A tyrosine sat in the middle of this site, on a helix studded with arginines, where its ring offered a binder both a greasy face and a hydroxyl for hydrogen bonding. It belonged to an RsiV family protein from Intestinimonas, possibly a single domain of it.

The target sequence was: MWKYICWKETLCREEEPVVELEFSVPLPVEQGRAEKRMGRYHARLAAVWYRRWTGDFYRAACGAWAWAREGGRPFWPWQARLSAELTYENDRICSLWMEGSERQGREEGRVVRTASTWTRRDGCPLTLGEICSGQRSWRRQALDQVEEGLRSMRREGVALWRDAERRAKAQFSPRRFYLTQDGLILYYPMGALGPVGSGILTFPLSTGMGHQNLDVYKIPEKV

We began from this three-helix, 64-residue minibinder: MEETAFELFKAFLKKSAKAISAHNPFDPEDVFDSLQDRMRNNGFDDEEEEEEDKLLELLIKLLQ

Predicted structure:
């Protein structure tokens, strides 16, 4: 079972708000080594974001605040949010993502998604290759499906870079995936395949990819 | 209880952030990849794990 630590914090300069923080961090609540490993991972990722937001992000926000104050201009506190979603769970594995998002005053925000999939027995992170180990050409098949997804997106009018297909191959990561009840989802970072306004692009893989192997996948012993 | 959990979580964050302070530009995916590699190779220090485990145990108790 997973629970979320949720809290908000306002960072101030001279008692005026300059950054508003919101955290939602997933932690497994059962006792066990696997649960502690998964919990530590998510807490450490939260620490990466916390350090940025209380450090360089806060300092930049204070600069913007000071500039606005000197000129008699309005200032809107900068926003920072860490959120998460459990996307799949059974008795052998769990899959989820975390997203760090930032907004500088009223400017358009940016988002970074980091997904992870775990064995429940050992708290071991899985790669796409391990999930798809019963399929010899899984990488090529995954990229073929991404390319088909890009063609479909173009037909639907999604803004993509002219060379999105080349970028998809060059920037492919076997770690940028998560599982859902309906199957395996690949994703690319914001800006990788299209302009920032197109967001984080996702590519559902066919039902024959990956998810069937989750019930029979044997996790390698410690290396 | 939520105030105590918040302070304990904040203490964990400060400790964990100190351990990663040697990293250069902010790159959450690079940290993500590095953490997963360490866990796959069982690369977490046992003493470091024990200290973090204690903090996580306290956090979980406060959430229950």
């Amino acid at each position: 079972m997973w629970k979320y630590i949720c809290w908000k914090e306002t960072l101030c300069r001279e008692e005026e708000p300059v950054v508003e923080l919101e955290f939602s961090v997933p932690l497994p609540v059962e006792q066990g080594r696997a649960e502690k490993r998964m919990g530590r991972y998510h807490a450490r990722l939260a620490a990466v974001w916390y350090r940025r937001w209380t450090g360089d992000f806060y300092r930049a926000a204070c600069g913007a605040w000071a500039w606005a104050r000197e000129g008699g201009r309005p200032f809107w506190p900068w926003q920072a949010r860490l959120s998460a979603e459990l996307t799949y769970e059974n008795d052998r594995i769990c899959s989820l993502w975390m997203e760090g998002s930032e907004r500088q005053g009223r400017e358009e925000g940016r988002v970074v998604r980091t997904a992870s999939t775990w064995t429940r027995r050992d708290g071991c992170p899985l790669t796409l290759g391990e999930i798809c180990s019963g399929q010899r050409s899984w990488r090529r098949q995954a990229l073929d499906q991404v390319e088909e997804g890009l063609r479909s997106m173009r037909r639907e009018g999604v803004a993509l870079w002219r060379d999105a297909e080349r970028r998809a191959k060059a920037q492919f990561s076997p770690r940028r995936f998560y599982l859902t009840q309906d199957g395996l989802i690949l994703y690319y970072p914001m800006g990788a395949l299209g302009p920032v306004g197109s967001g984080i692009l996702t590519f559902p893989l066919s039902t024959g990819m990956g998810h069937q192997n989750l019930d029979v996948y044997k996790i390698p012993e410690k290396v | 209880m939520e105030e105590t959990a918040f302070e304990l979580f904040k203490a964990f964050l400060k400790k964990s952030a100190k351990a990663i302070s040697a990293h250069n530009p902010f790159d959450p995916e690079d940290v993500f990849d590095s953490l997963q590699d360490r866990m796959r190779n069982n690369g977490f220090d046992d003493e470091e794990e024990e200290e973090e485990d204690k903090l996580l145990e306290l956090l979980i108790k406060l959430l229950q």

Every structure and outcome here came from computation, and none from experiment. That tyrosine was the target's Y41. Each step mutated the binder, starting from the best design so far, which we'll call the parent.

The first step combined K10→N, E29→W and L63→M. K10 and E29 had formed salt bridges with the target's E9 and R176, while L63 had rested on its I5 and hydrogen-bonded to its K3. The variant underperformed in silico and was dropped. No reliable binding pose emerged, so lost charge pairing was only a possible explanation.

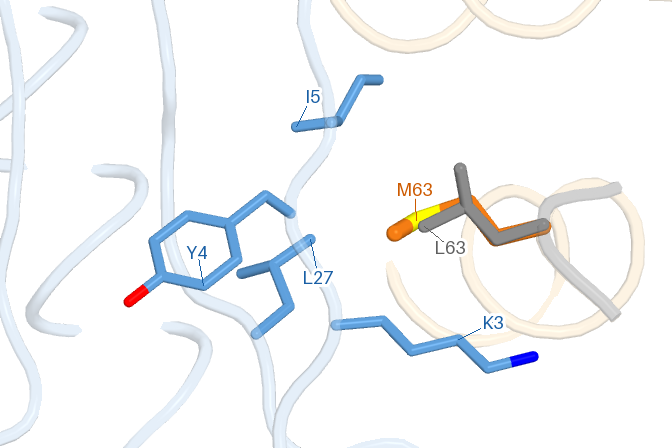
L63→M near target K3, I5 and L27, with the old side chain gray, the new one orange and target residues blue. Each close-up shows one of several predicted models, with close polar atoms joined by dashes; a bond that most other predictions lack is treated as absent in the text.

Next came L13→M in helix 1 and F44→E in a loop. L13 had lain against the target's W7, A46, A47 and Y50, and F44 had grazed its R37 and R40. The pair was predicted to stabilize the complex greatly and gave us a new parent. M13 kept A47 and Y50, while E44 found no lasting partner. Perhaps an acid suited these basic surroundings, but the contacts did not explain so large a gain.

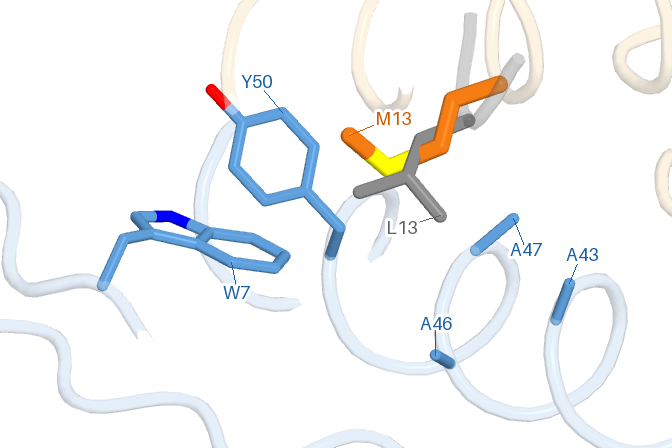
L13→M beside target W7, A46, A47 and Y50.

Step three made A5→W, I20→V and E57→D. On the target, A5 had brushed I5, I20 had met R44, A47, V48 and R51, and E57 had paired with K36. This combination was predicted to destabilize the complex. Although W5 leaned on I5 and D57 kept the salt bridge, binder positions 20 and 21 lost their backbone hydrogen bonds to R51, possibly loosening that loop.

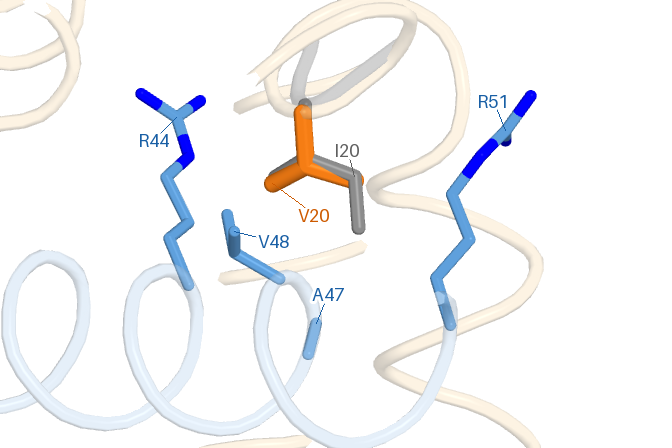
I20→V with target R44, A47, V48 and R51.

E29→P then replaced a helix 2 glutamate that had bridged to the target's R175 and R176 and hydrogen-bonded to its S173. It underperformed the parent in silico. Proline held none of those partners, suggesting that this arginine-bearing loop favored an acid opposite it.

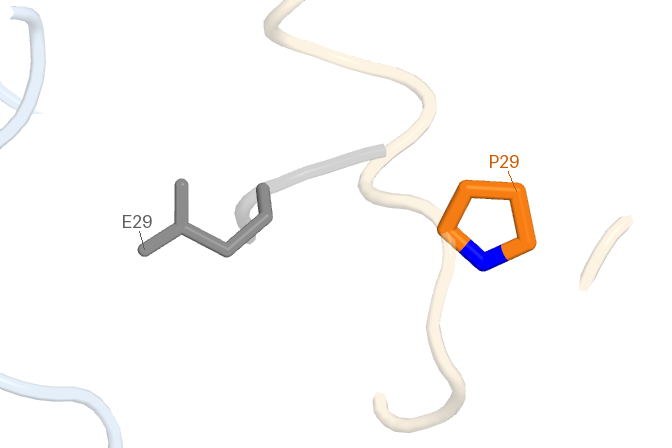
E29→P, with the old binder laid onto the new pose and no target residue close enough to draw.

In step five we had V31→F and E52→D. V31 had touched the target's L45, and E52 its R40 and R44. The predicted destabilization was large. D52 kept both partners, whereas F31 sat against target V48 instead, and neighboring binder contacts slipped. The ring may have been too bulky, though the shorter acid could have contributed.

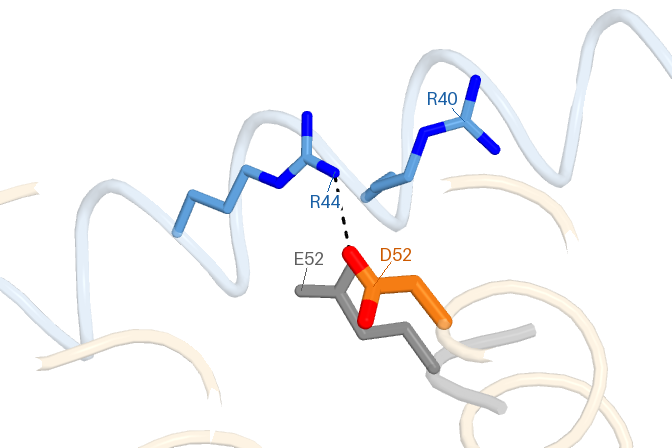
E52→D facing target R40 and R44.

Step six brought A17→L, F32→A and M39→I. A17 had lacked a stable partner, F32 had spanned the target's Y41, T114, A115, S116 and R175, and M39 had touched its R37. The trio outperformed in silico and became the parent. On the target, L17 now reached A47, V48 and R51, A32 nestled against Y41, L45 and T114, and I39 found W118 and P125. Better nonpolar fit was a plausible cause, with the credit impossible to divide.

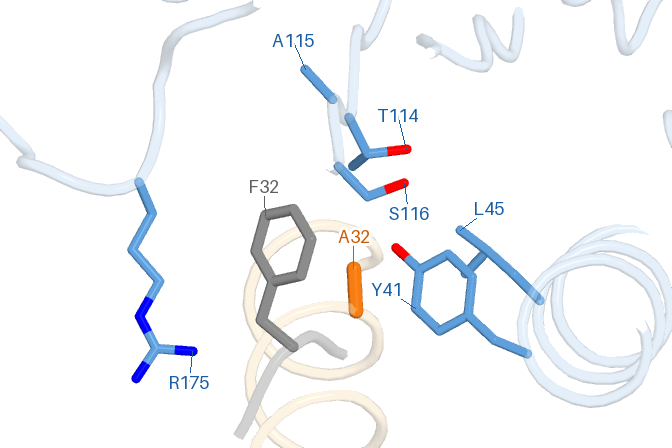
F32→A among target Y41, L45, T114, A115, S116 and R175.

Then came F12→E, A22→E and V31→W, at positions that had touched the target's A43 and R44, its R51, and its L45 and V48, respectively. In silico, the result underperformed. Neither glutamate found a regular partner, and W31 kept only V48. Nearby arginines, it seemed, did not guarantee that an acid could replace a packing residue.

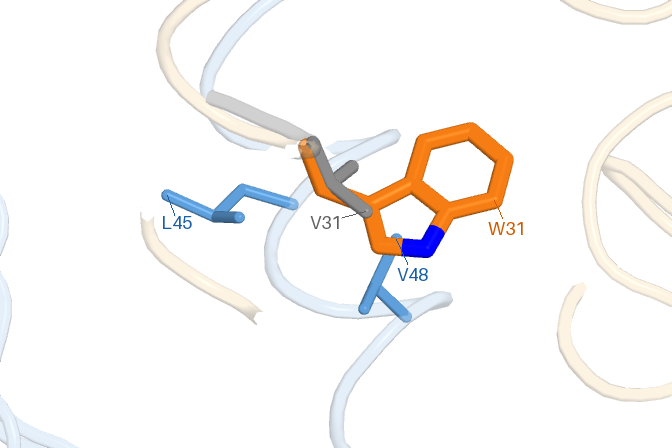
V31→W next to target L45 and V48.

Step eight tried F12→I, E44→R and Q64→E. F12 had covered the target's A43 and R44, while E44 had only skimmed its R33, and Q64 its K3 and V29. Predicted stability was about unchanged, so the parent stayed. The new side chains made little contact, but binder F9, K10 and M13 gained some, perhaps in compensation.

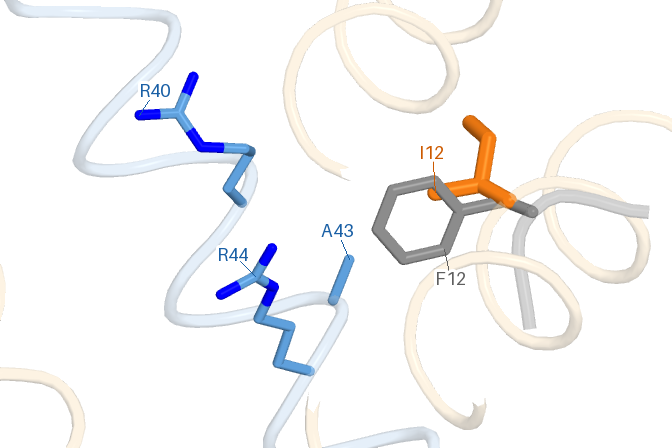
F12→I near target R40, A43 and R44.

P28→A altered the start of helix 2, where proline had rested against the target's W49 and V112. The variant roughly matched the parent in silico and was not kept. Alanine retained W49, so the V112 contact appeared dispensable.

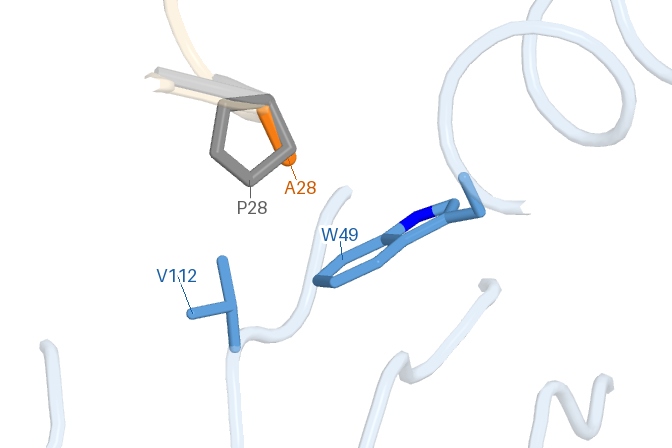
P28→A by target W49 and V112.

Step ten combined E2→Y, E52→S and D53→R. E2 had grazed the target's C6, and the two helix 3 acids had formed salt bridges with its R44 and R40, respectively. Together the mutations were predicted to destabilize the complex. Y2 settled against C6, but both bridges vanished, and a new positive charge facing so basic a surface probably hurt.

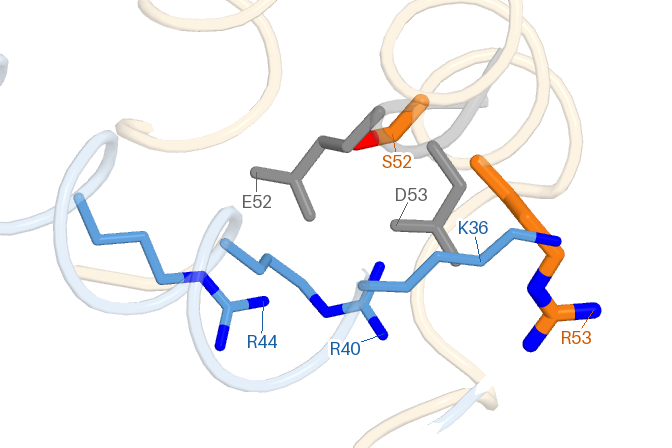
D53→R and E52→S opposite target K36, R40 and R44.

We then had F6→I, A22→R and I60→V, whose original side chains had touched the target's W7, R51 and V29, in that order. Predicted to stabilize the complex, this set was carried forward. All those partners remained, though R22 brought its charge close to target R51 and R59. Binder F9 added target I5 and V25, and binder K10 paired with target E9, so helix 1 may have seated better. Similar gains had accompanied losing variants, however.

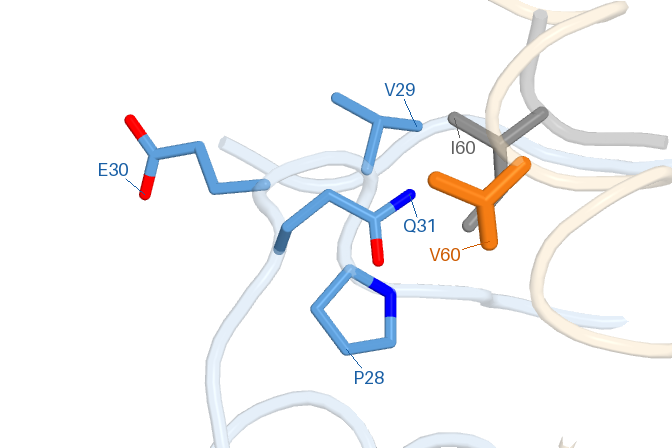
I60→V alongside target P28, V29, E30 and Q31.

A32→V enlarged the residue tucked against the target's Y41, L45 and T114. It performed about as well in silico, and alanine stayed. Valine met the same partners, although binder Q36 lost its hydrogen bond to Y41. Apparently there was room for a little more bulk, but no reward.

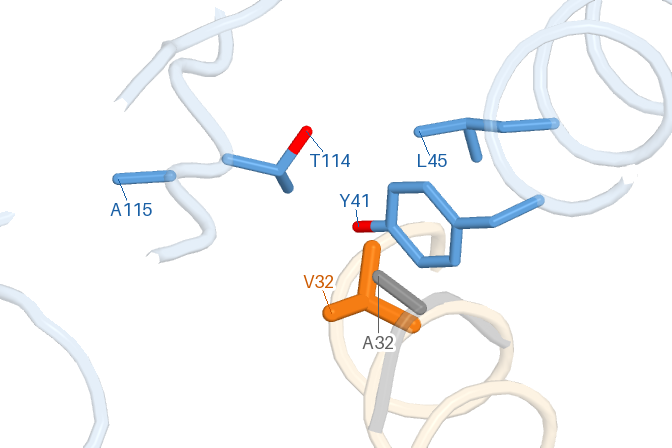
A32→V amid target Y41, L45, T114 and A115.

L35→I changed only the branching of a helix 2 side chain lying against the target's Y41 and R44. The computed effect was destabilizing. Isoleucine kept both partners, yet binder F12, L17 and I20 each lost a contact. Branching close to the backbone may have nudged the helices out of their fit.

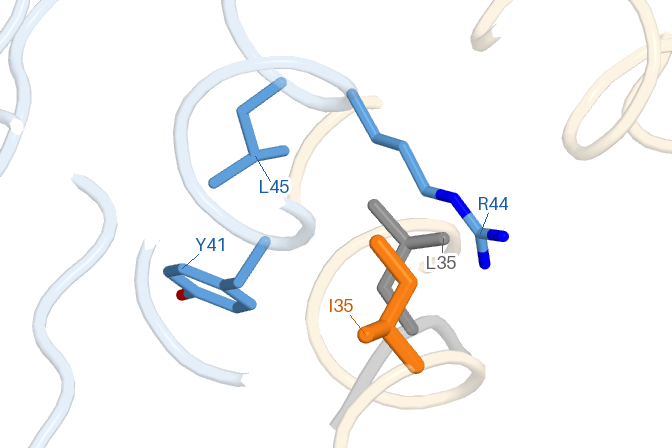
L35→I against target Y41, R44 and L45.

E49→V removed a helix 3 acid that had formed salt bridges with the target's R40 and R44. This mutation outperformed in silico and entered the parent. V49 lay against that R40, while binder E44 gave up target R33 and paired with R40 instead. Arginine has a long hydrocarbon stem, and covering it probably paid when other acids could meet the charge.

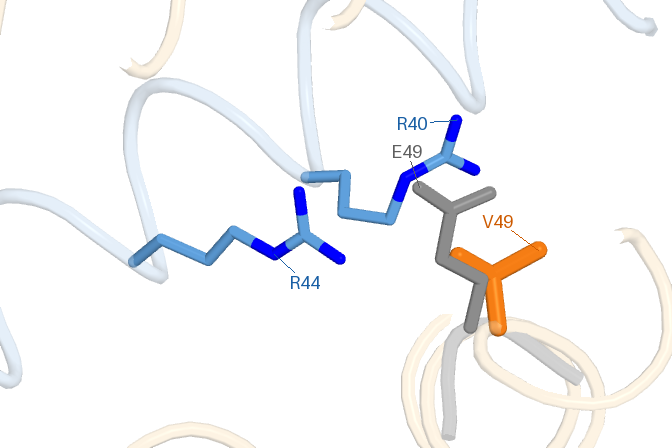
E49→V beside target R40 and R44.

Step fifteen made L8→V, Q36→I and L59→V. L8 had no regular partner, Q36 had touched the target's P125 and hydrogen-bonded to its Y41 and A115, and L59 had met its I5 and L27. Predicted stability hardly moved, and the parent was retained. I36 traded the hydrogen bonds for contact with W118, while V59 lost L27, so gains and losses may have canceled.

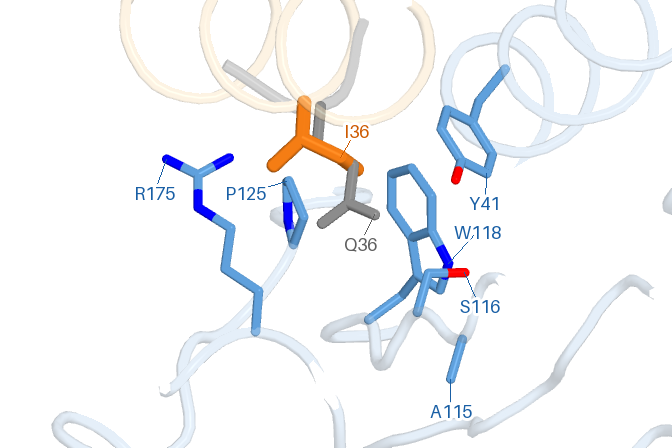
Q36→I near target Y41, A115, W118 and P125.

Another step reversed earlier mutations with M13→L and R22→A, alongside P28→A. M13 had touched the target's W7, A47 and Y50, R22 had by now paired with its D56, and P28 had met its W49 and V112. The variant underperformed in silico, having lost the contacts with W7, D56 and V112. Since P28→A had been neutral in an earlier parent, suspicion fell on the reversals.

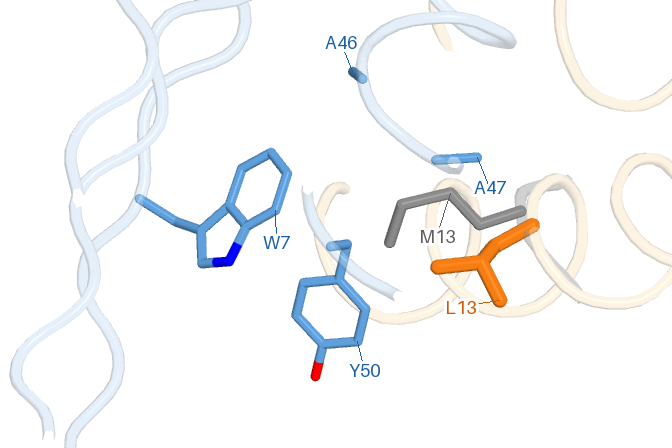
M13→L with target W7, A46, A47 and Y50.

The best design was therefore the one from step fourteen, carrying F6→I, L13→M, A17→L, A22→R, F32→A, M39→I, F44→E, E49→V and I60→V. It far outperformed the starting binder in silico, with a confidently predicted interface.

Its sequence was: MEETAIELFKAFMKKSLKAISRHNPFDPEDVADSLQDRIRNNGEDDEEVEEEDKLLELLVKLLQ

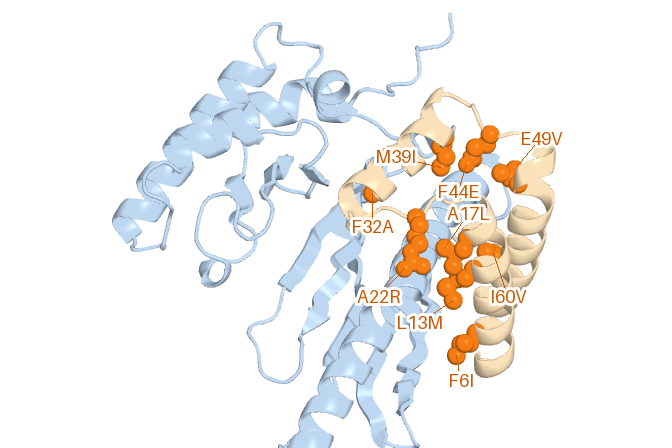
The whole final complex, with the target pale blue, the binder pale orange and the side chains that differ from the start as orange spheres.

So what did this target want? The predictions favored nonpolar side chains along helix 1, with binder F9, M13 and L17 covering the target from W7 to V48, and binder I20 holding a backbone hydrogen bond to target R51. Around the target's Y41, they favored alanine or valine at binder position 32 and leucine at 35, with I39 reaching target W118. Acids belonged at binder positions 29, 52 and 53, facing arginines, while valine served better at 49. The things to avoid were proline at 29, isoleucine at 35 and, judging only from combined mutations, large rings at 31 or the joint loss of the acids at 52 and 53.